# Fitting a nanobody to riboflavin kinase

How can one binder satisfy a surface that is both greasy and charged? This site on riboflavin kinase from an Erysipelotrichia bacterium sets leucine-bearing helices beside arginine-rich loops and polar strands. Burying the leucines is attractive, but any polar group stripped of water needs a new partner.

The target sequence is: MEEKNNRLPIYETEGIVIHGRGNGKLLGMPTANLKIEDDMKLPKSGVYISRIYLDEQIFYGVTHIGRRPTIDDGKDISFETHILNFNKDIYGQKLKVQLFSKIRSIKRFAKLSSLFDQIKKDCAIAQEYWGIK

The starting nanobody is: EVQLQASGGGLVQAGGSLRLSCAASGSIFDTYIMAWYRQSPGKERELVAKSALGRTIYADSVKGRFTISNDAAKNTVDLQMNSLKPEDTAVYYCNALNPLGAYGGEEPYDVWGQGTQVTVSS

The two are predicted to dock like this:
Amino acid sequence: MEEKNNRLPIYETEGIVIHGRGNGKLLGMPTANLKIEDDMKLPKSGVYISRIYLDEQIFYGVTHIGRRPTIDDGKDISFETHILNFNKDIYGQKLKVQLFSKIRSIKRFAKLSSLFDQIKKDCAIAQEYWGIK
Amino acid sequence: EVQLQASGGGLVQAGGSLRLSCAASGSIFDTYIMAWYRQSPGKERELVAKSALGRTIYADSVKGRFTISNDAAKNTVDLQMNSLKPEDTAVYYCNALNPLGAYGGEEPYDVWGQGTQVTVSS
């Protein structure tokens, strides 16, 4: 019984994978980035457990939501999803991403190695949530 | 604020080699994503190579020919350029990006060194 797959998401969006800032791949955590144009229903910034649909297959992952002010007082929204056990380039493909539990709020890091270690912990939480390795 | 100084450019014939060096005024390797970019006249600045945490990414046009490397003792990021082609002619720029704002709710920022000219003659 996979009851965890029957949980209701707190947010859902779909879109075409775009180029983000590109830094996840360099840090060993490739991400699929979606453009978010309307953030009225988007959850608060943070890291979330996520489920991903691609080509009618189901994957699991973590999604980072970030909001940064722009020079003109708007906000630049980042919606970056790392798909667990997955390292194919899917730029230009359509994804549906569902968010579930918030793993944590945004944290400040003084070092890249600390950020990388935290991302590994986030992934472990998502793996346990979904009961996967 | 870290300061960057790129050096090692020059004139070289096609097929030749050059090594660029980017010296930093402060600690870089566990704080910044280090990169080399280049810009030819009339074109936009483009990524050549990035490095962080022992990992590297290269532009397709330079894979197999260029190698980015770190020297922690000298606090430099070097770009070894082999099998140079005339299309590699450009001003090369060293860049340090602090990406931690994108993950920590702050604005990411970068620092640029002055450029060094590489000219590859046919």
């Amino acid at each position: 019984m996979e009851e965890k797959n029957n949980r209701l998401p707190i947010y859902e969006t779909e879109g075409i994978v775009i180029h983000g800032r590109g830094n996840g791949k360099l840090l060993g955590m490739p991400t699929a980035n979606l453009k978010i144009e309307d953030d009225m229903k988007l959850p608060k910034s943070g890291v979330y457990i996520s489920r991903i649909y691609l080509d009618e297959q189901i994957f699991y992952g973590v999604t980072h939501i970030g909001r940064r002010p722009t020079i003109d007082d708007g906000k630049d929204i980042s919606f970056e999803t790392h798909i667990l056990n997955f390292n194919k380039d899917i730029y230009g493909q359509k994804l549906k991403v569902q968010l579930f539990s918030k793993i944590r709020s945004i944290k400040r890091f003084a070092k890249l190695s600390s950020l990388f270690d935290q991302i590994k912990k986030d992934c472990a939480i998502a793996q346990e949530y979904w009961g996967i390795k | 604020e870290v300061q960057l100084q790129a050096s090692g450019g020059g004139l070289v014939q096609a097929g030749g080699s050059l090594r660029l060096s980017c010296a930093a005024s402060g600690s870089i390797f566990d704080t910044y994503i280090m990169a080399w970019y280049r810009q030819s006249p009339g074109k936009e600045r483009e990524l050549v190579a990035k490095s962080a945490l022992g990992r590297t990414i290269y532009a397709d046009s330079v894979k197999g020919r260029f190698t980015i490397s770190n020297d922690a003792a000298k606090n430099t990021v070097d770009l070894q350029m082999n099998s140079l082609k005339p299309e590699d002619t450009a001003v090369y720029y060293c860049n340090a990006l602090n990406p931690l704002g994108a993950y920590g709710g702050e604005e990411p920022y970068d620092v640029w060194g002055q450029g060094t000219q590489v000219t590859v003659s046919s």

All structures and outcomes here come from computed models of the interface, and none is measured. Numbering runs sequentially along each chain, without an antibody scheme. Each step mutates the baseline, the best nanobody so far, whose binding loops are CDR1, CDR2 and CDR3.

## CDR3 and its neighboring loops

What are leucine 97 to phenylalanine and proline 108 to glycine likely to do to binding? In CDR3, Leu97 grazes target Asn23 and Pro108 rests on target Arg68. They likely enhance it, and this pair enters the baseline. The pose shifts, Phe97 packs against target Arg21 and Asn23, and Gly108 only brushes Arg68. The ring's broader surface may help, as may glycine's flexibility.

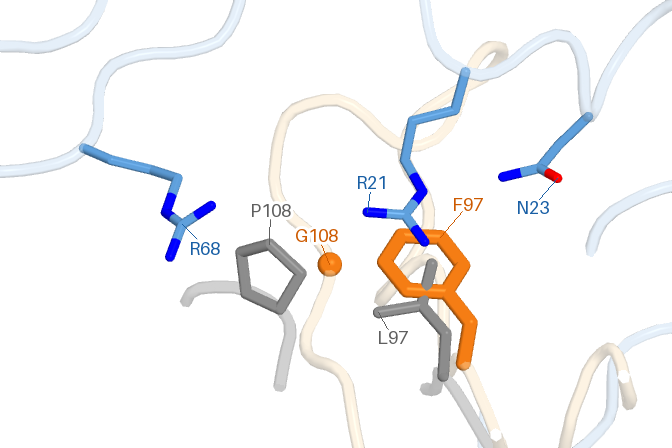
Leucine 97 to phenylalanine and proline 108 to glycine near target Arg21, Asn23 and Arg68, with old side chains gray, new ones orange and target residues blue. The close-ups each come from a single predicted structure, whose polar contacts are dashed; the description keeps to bonds found in a majority of the models.

How does the nanobody bind with isoleucine 33 to arginine, leucine 53 to asparagine, threonine 56 to valine and tyrosine 103 to glutamate? Ile33 and Leu53 cover target leucines, including Leu112, Thr56 grazes target Leu26, and Tyr103 contacts target Val62, His64, Ile119 and Asp122. It is predicted to bind far more weakly, and no reliable pose emerges. Putting polar groups against the leucines is a plausible cause.

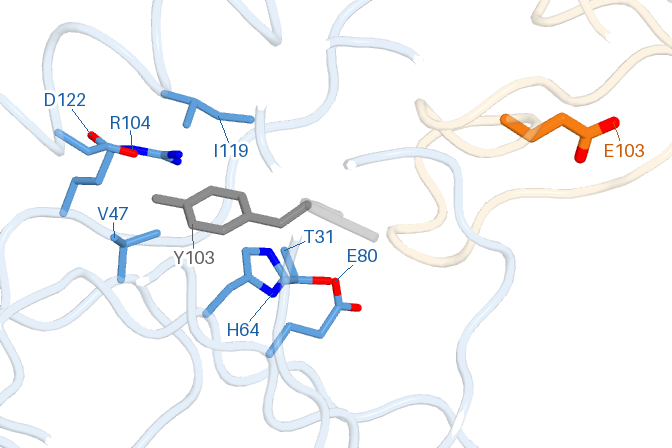
Tyrosine 103 to glutamate, overlaid on the earlier pose near target His64, Glu80 and Asp122.

Would ordering phenylalanine 97 to leucine with glycine 108 to aspartate give a better binder? Phe97 lies on target Arg21 and Asn23, while Gly108 skims target Arg68. No, the prediction is a far worse one. The pose moves, both new residues make only glancing contact, and binder Asp110 loses its salt bridge to Arg21. The ring may steady this arrangement, although Asp108 could also be responsible.

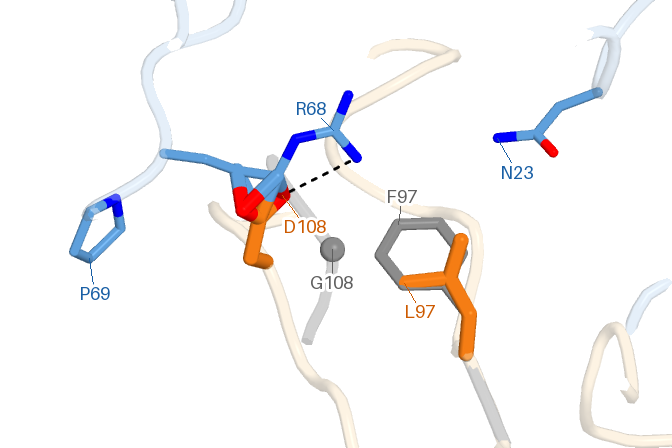
Phenylalanine 97 to leucine and glycine 108 to aspartate near target Asn23, Arg68 and Pro69, with the old binder overlaid on the new pose.

Do threonine 31 to leucine and leucine 100 to glutamine leave affinity intact? Thr31 in CDR1 brushes target Ala110 and Leu112, and Leu100 in CDR3 leans on target Arg108. Yes, predicted affinity is about the same, so the baseline stays. Leu31 reaches target Lys111, and Gln100 adds a hydrogen bond to Arg108. That bond may merely replace one with water.

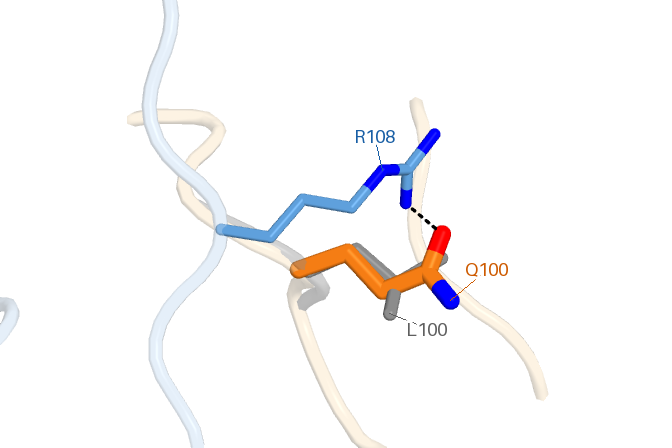
Leucine 100 to glutamine beside target Arg108.

## Along the target's strands and loops

What are asparagine 98, glutamate 106 and glutamate 107, each changed to aspartate, likely to do? Asn98 has no lasting partner, Glu106 packs on target Ser78 and Glu80, and both glutamates make backbone hydrogen bonds with target Arg68. Likely little, so none is kept. Asp98 and Asp107 form salt bridges with target Arg108 and Arg68, respectively. Asp106 bonds to target Arg21 and Asn33 but sits near Glu80, where repulsion may offset the gains.

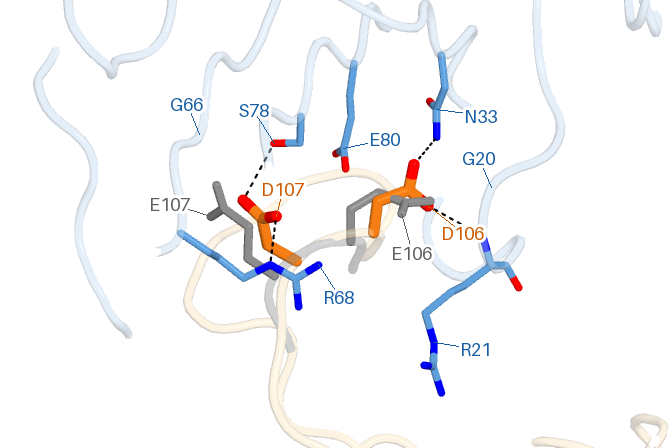
Glutamates 106 and 107 to aspartate among target Arg21, Asn33, Arg68 and Glu80.

How does binding compare after aspartate 30 to glutamate and tyrosine 103 to histidine? Asp30 hydrogen-bonds to target Leu112 and Ser113 at the start of a helix, while Tyr103 reaches target His64, Ile119 and Asp122. The variant is predicted to bind much as the baseline does and is set aside. Glu30 keeps its backbone bond to Leu112 but loses the other hydrogen bonds, and His103 finds no steady partner. The contacts do not explain why this costs so little.

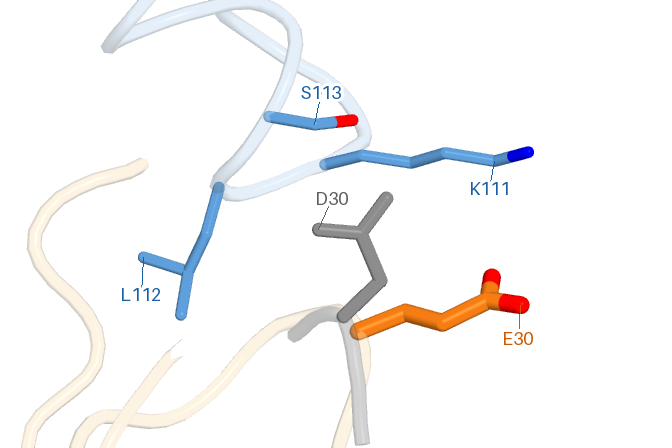
Aspartate 30 to glutamate beside target Lys111, Leu112 and Ser113.

Would leucine 100 to alanine with glycine 108 to leucine be a better binder to order? Leu100 rests on target Arg108, and Gly108 just reaches target Arg68. No, it is predicted to be worse. Neither replacement holds a contact, and binder Glu106 slips off target Glu80. Alanine may be too short, or leucine may restrict a bend that glycine allows.

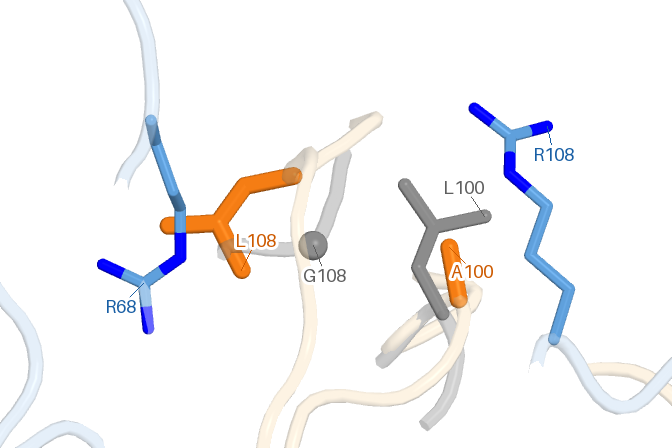
Leucine 100 to alanine and glycine 108 to leucine near target Arg68 and Arg108.

Does affinity survive threonine 31 to asparagine, arginine 55 to tyrosine, leucine 100 to tyrosine and glycine 104 to leucine? Thr31 grazes target Leu112, Arg55 covers target Leu26 and Leu27, Leu100 meets target Arg108, and Gly104 bonds through its backbone to target Glu80. Yes, computed affinity is about level, and the baseline stands. Asn31 and Tyr55 roughly preserve the old contacts, Tyr100 hydrogen-bonds to Arg108, and Leu104 packs on target Asn23, Leu27 and Leu115. Lost packing by binder Leu53 and Glu106 may cancel these additions.

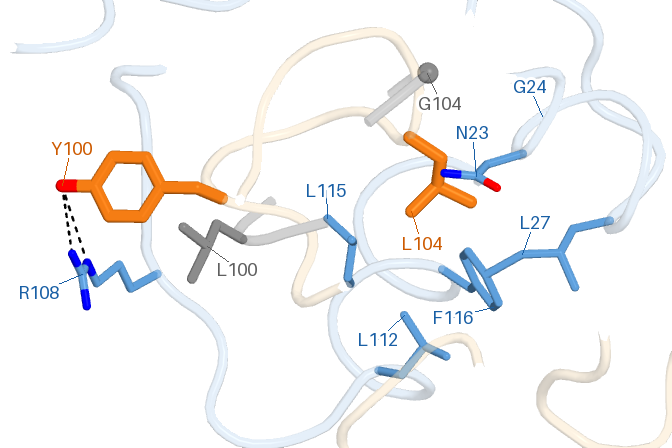
Glycine 104 to leucine and leucine 100 to tyrosine near target Asn23, Leu27, Arg108 and Leu115.

What is the likely effect on binding of isoleucine 33 to histidine, leucine 53 to tyrosine, glycine 104 to tryptophan and glutamate 107 to alanine? Ile33 and Leu53 lie on the target's leucines, Gly104 bonds to target Glu80, and Glu107 bonds to target Arg67 and Arg68. They likely diminish it. His33 hydrogen-bonds to target Asn23, Tyr53 reaches target Phe116, and Trp104 covers target Thr31, His64, Glu80 and His82. The hydrogen bonds at 104 and 107 disappear, however, and extra bulk may not repay them.

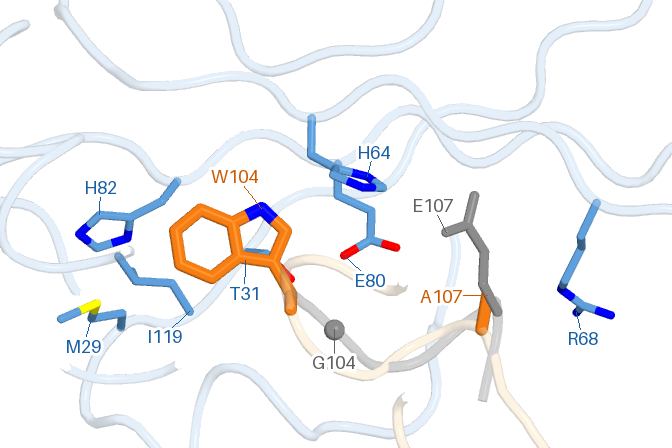
Glycine 104 to tryptophan and glutamate 107 to alanine near target His64, Arg68, Glu80 and His82.

How does the nanobody bind with threonine 56 to isoleucine, asparagine 98 to aspartate, tyrosine 103 to asparagine and glutamate 106 to aspartate? Thr56 skims target Leu26, Asn98 is unpartnered, Tyr103 contacts target His64 and Asp122, and Glu106 packs on target Ser78 and Glu80. It is predicted to bind more tightly and becomes the baseline.

Ile56 still only skims Leu26, while Asp98 pairs with target Arg108. Asn103 hydrogen-bonds to target His64, Arg104 and Lys107, and Asp106 to the backbone of target Arg21, Gly22 and Asn23. Such glycine-rich loops often cradle anions. Both aspartates appeared earlier without a gain, so Asn103, Ile56 or retaining Glu107 may make the difference.

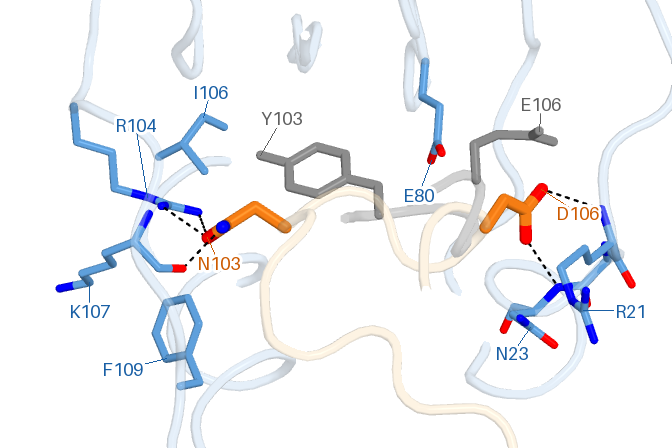
Glutamate 106 to aspartate and tyrosine 103 to asparagine near target Arg21, Gly22, Asn23, Arg104 and Lys107.

## Around the target's helices

Would ordering threonine 31 to arginine, arginine 55 to glutamate, isoleucine 57 to valine and aspartate 98 to phenylalanine improve the binder? Thr31 brushes target Leu112, Arg55 and Ile57 together cover target Lys25, Leu26 and Leu27, and Asp98 pairs with target Arg108. No, a worse binder is expected. Arg31 makes little contact, Glu55 and Val57 keep only Leu26, and Phe98 trades the salt bridge for packing on Arg108 and target Phe109. Thinner helix coverage and the lost charge pair may both count.

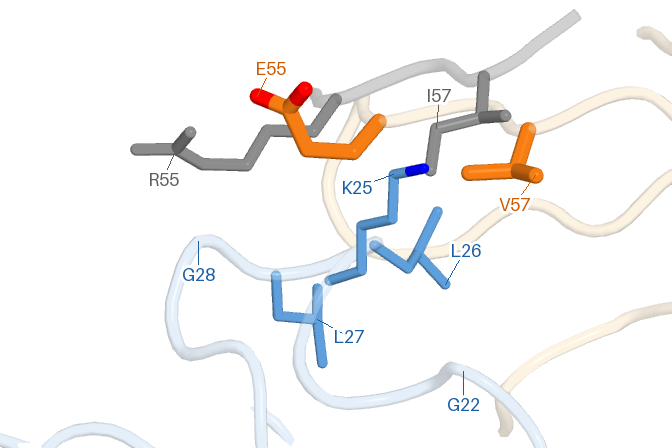
Arginine 55 to glutamate and isoleucine 57 to valine beside target Lys25, Leu26 and Leu27.

Is affinity intact after alanine 52 to tyrosine, glycine 104 to arginine and aspartate 110 to serine? Ala52 sits just off target Leu26, Leu27 and Leu112, Gly104 grazes target His64 and Glu80, and Asp110 pairs with target Arg21. No, predicted affinity drops sharply, and the model gives no trustworthy pose. The large replacements may crowd the interface, while serine cannot form the salt bridge.

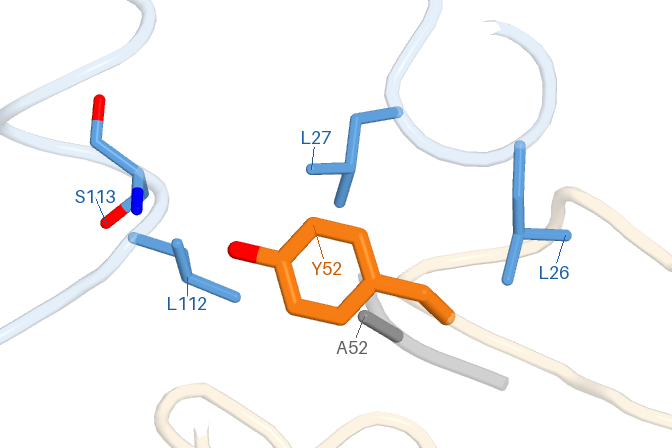
Alanine 52 to tyrosine near target Leu26, Leu27, Leu112 and Ser113.

What are isoleucine 33 to phenylalanine, lysine 50 to tyrosine, alanine 52 to leucine and aspartate 106 to tyrosine likely to do to binding? Ile33 and Ala52 border target Leu112, while Lys50 and Asp106 hydrogen-bond to target Arg21 and Asn23. They likely diminish it greatly, again leaving the pose uncertain. Crowding and broken hydrogen bonds are both plausible, but no single mutation can be blamed.

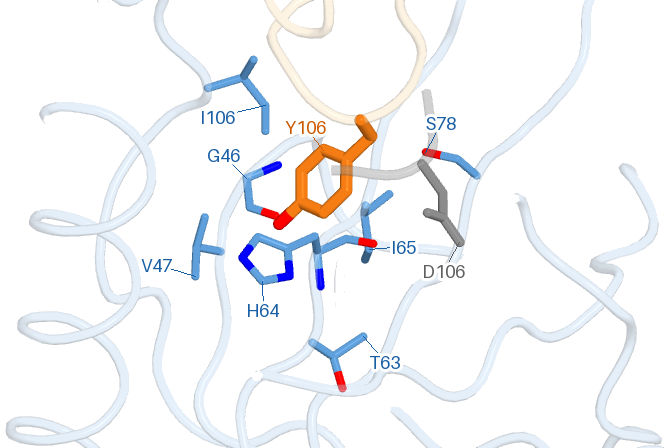
Aspartate 106 to tyrosine, overlaid on the earlier pose near target Val47, His64 and Ser78.

How does binding compare with leucine 53 to valine, isoleucine 57 to valine, leucine 100 to tyrosine and glycine 105 to serine? Leu53 and Ile57 pack on the target's helices, Leu100 now nestles among target Phe109, Leu112 and Leu115, and Gly105 bonds to target Asn23. It is predicted to be far weaker. The pose shifts, both valines reach fewer neighbors, and the backbone bonds to Phe109 and Asn23 vanish. Tyr100 was tolerated earlier, so the altered setting or its companion mutations probably matter.

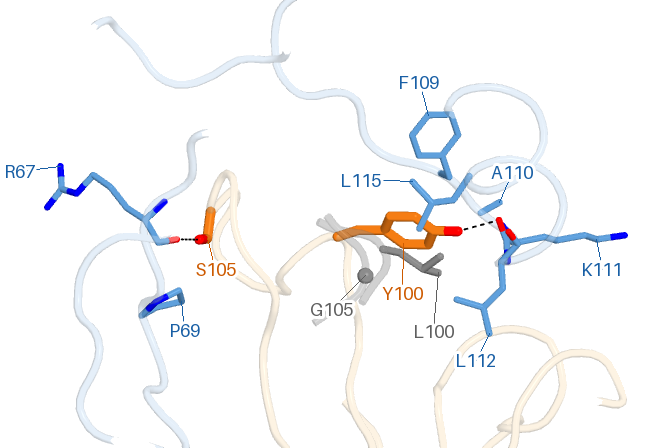
Leucine 100 to tyrosine and glycine 105 to serine near target Arg67, Phe109, Leu112 and Leu115.

Would aspartate 30 to asparagine, arginine 55 to leucine and glycine 105 to isoleucine make a better binder? Asp30 bonds to target Leu112 and Ser113, Arg55 lies over target Leu26 and Leu27, and Gly105 bonds to target Asn23. Yes, the prediction is a better one, and it takes over as the baseline. Asn30 preserves the hydrogen bonds. Leu55 and Ile105 both pack on target Phe116, and Ile105 also reaches target Ile119 and bonds through its backbone to target Glu80. Burying this greasy helix face probably contributes.

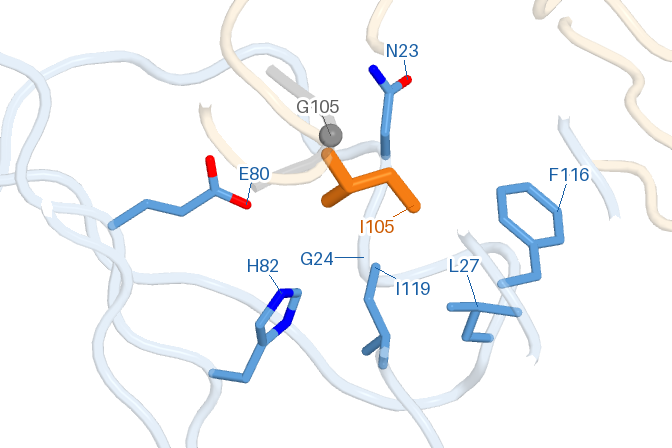
Glycine 105 to isoleucine near target Asn23, Glu80, Phe116 and Ile119.

Do leucine 100 to isoleucine, glycine 101 to valine, alanine 102 to proline and isoleucine 105 to valine preserve affinity? Leu100 contacts target Phe109 and Leu115, Gly101 is unpartnered, Ala102 bonds to target His64, and Ile105 covers target Phe116 and Ile119. No, predicted affinity falls steeply. Ile100 loses Leu115 and the backbone bond to Phe109, Val101 makes only light contact, and Val105 misses Phe116 and Ile119. Pro102, which lacks a backbone NH, no longer bonds to His64. Both reach and backbone geometry probably suffer.

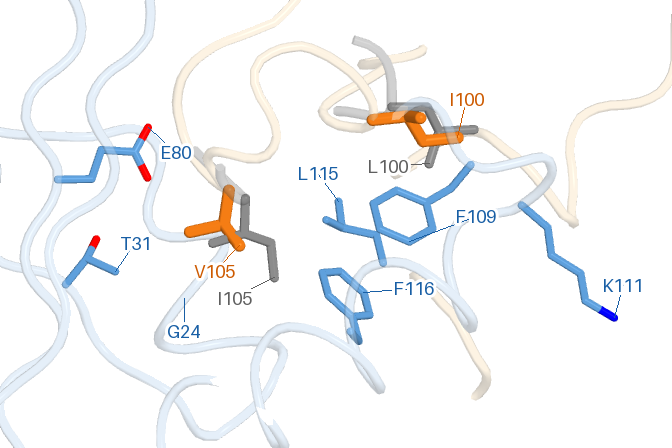
Isoleucine 105 to valine and leucine 100 to isoleucine near target Phe109, Leu115 and Phe116.

## The whole interface

The best design is the baseline carrying Asn30, Leu55, Ile56, Phe97, Asp98, Asn103, Ile105, Asp106 and Gly108. It has a confidently modelled interface and is predicted to bind far better than the starting nanobody.

Its sequence is: EVQLQASGGGLVQAGGSLRLSCAASGSIFNTYIMAWYRQSPGKERELVAKSALGLIIYADSVKGRFTISNDAAKNTVDLQMNSLKPEDTAVYYCNAFDPLGANGIDEGYDVWGQGTQVTVSS

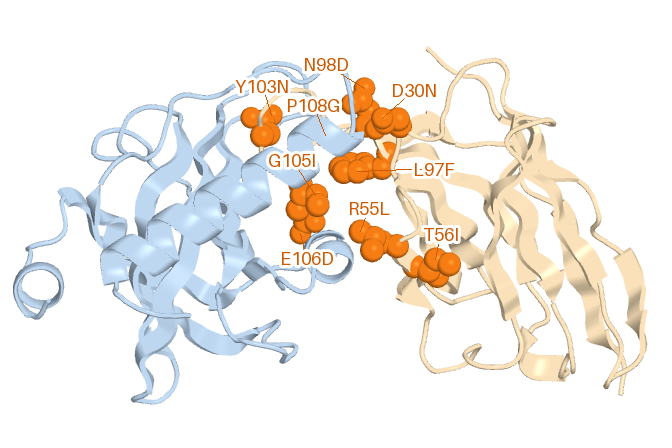
The final complex, with the target pale blue, the binder pale orange and side chains that differ from the start as orange spheres.

Because mutations came in groups, individual preferences remain inferences. The predictions favor covering target Leu26, Leu112, Leu115, Phe116 and Ile119 with aliphatic side chains of sufficient reach: binder Ile33, Leu53, Leu55, Ile57, Leu100 and Ile105. Around target Arg21 to Asn23, they favor a ring at binder position 97, Lys50 and Asp106 for hydrogen bonds, and Asp110 for a salt bridge. Binder position 30 suits a short polar residue at the helix start, and CDR3 should keep its backbone bonds to target His64, Glu80 and Phe109.

The models argue against shortening the hydrophobic side chains, putting strongly polar groups at binder positions 33 and 53, enlarging Ala52, or placing proline at 102 and tryptophan or arginine at 104. Above all, they favor added packing that keeps the surrounding hydrogen bonds in place.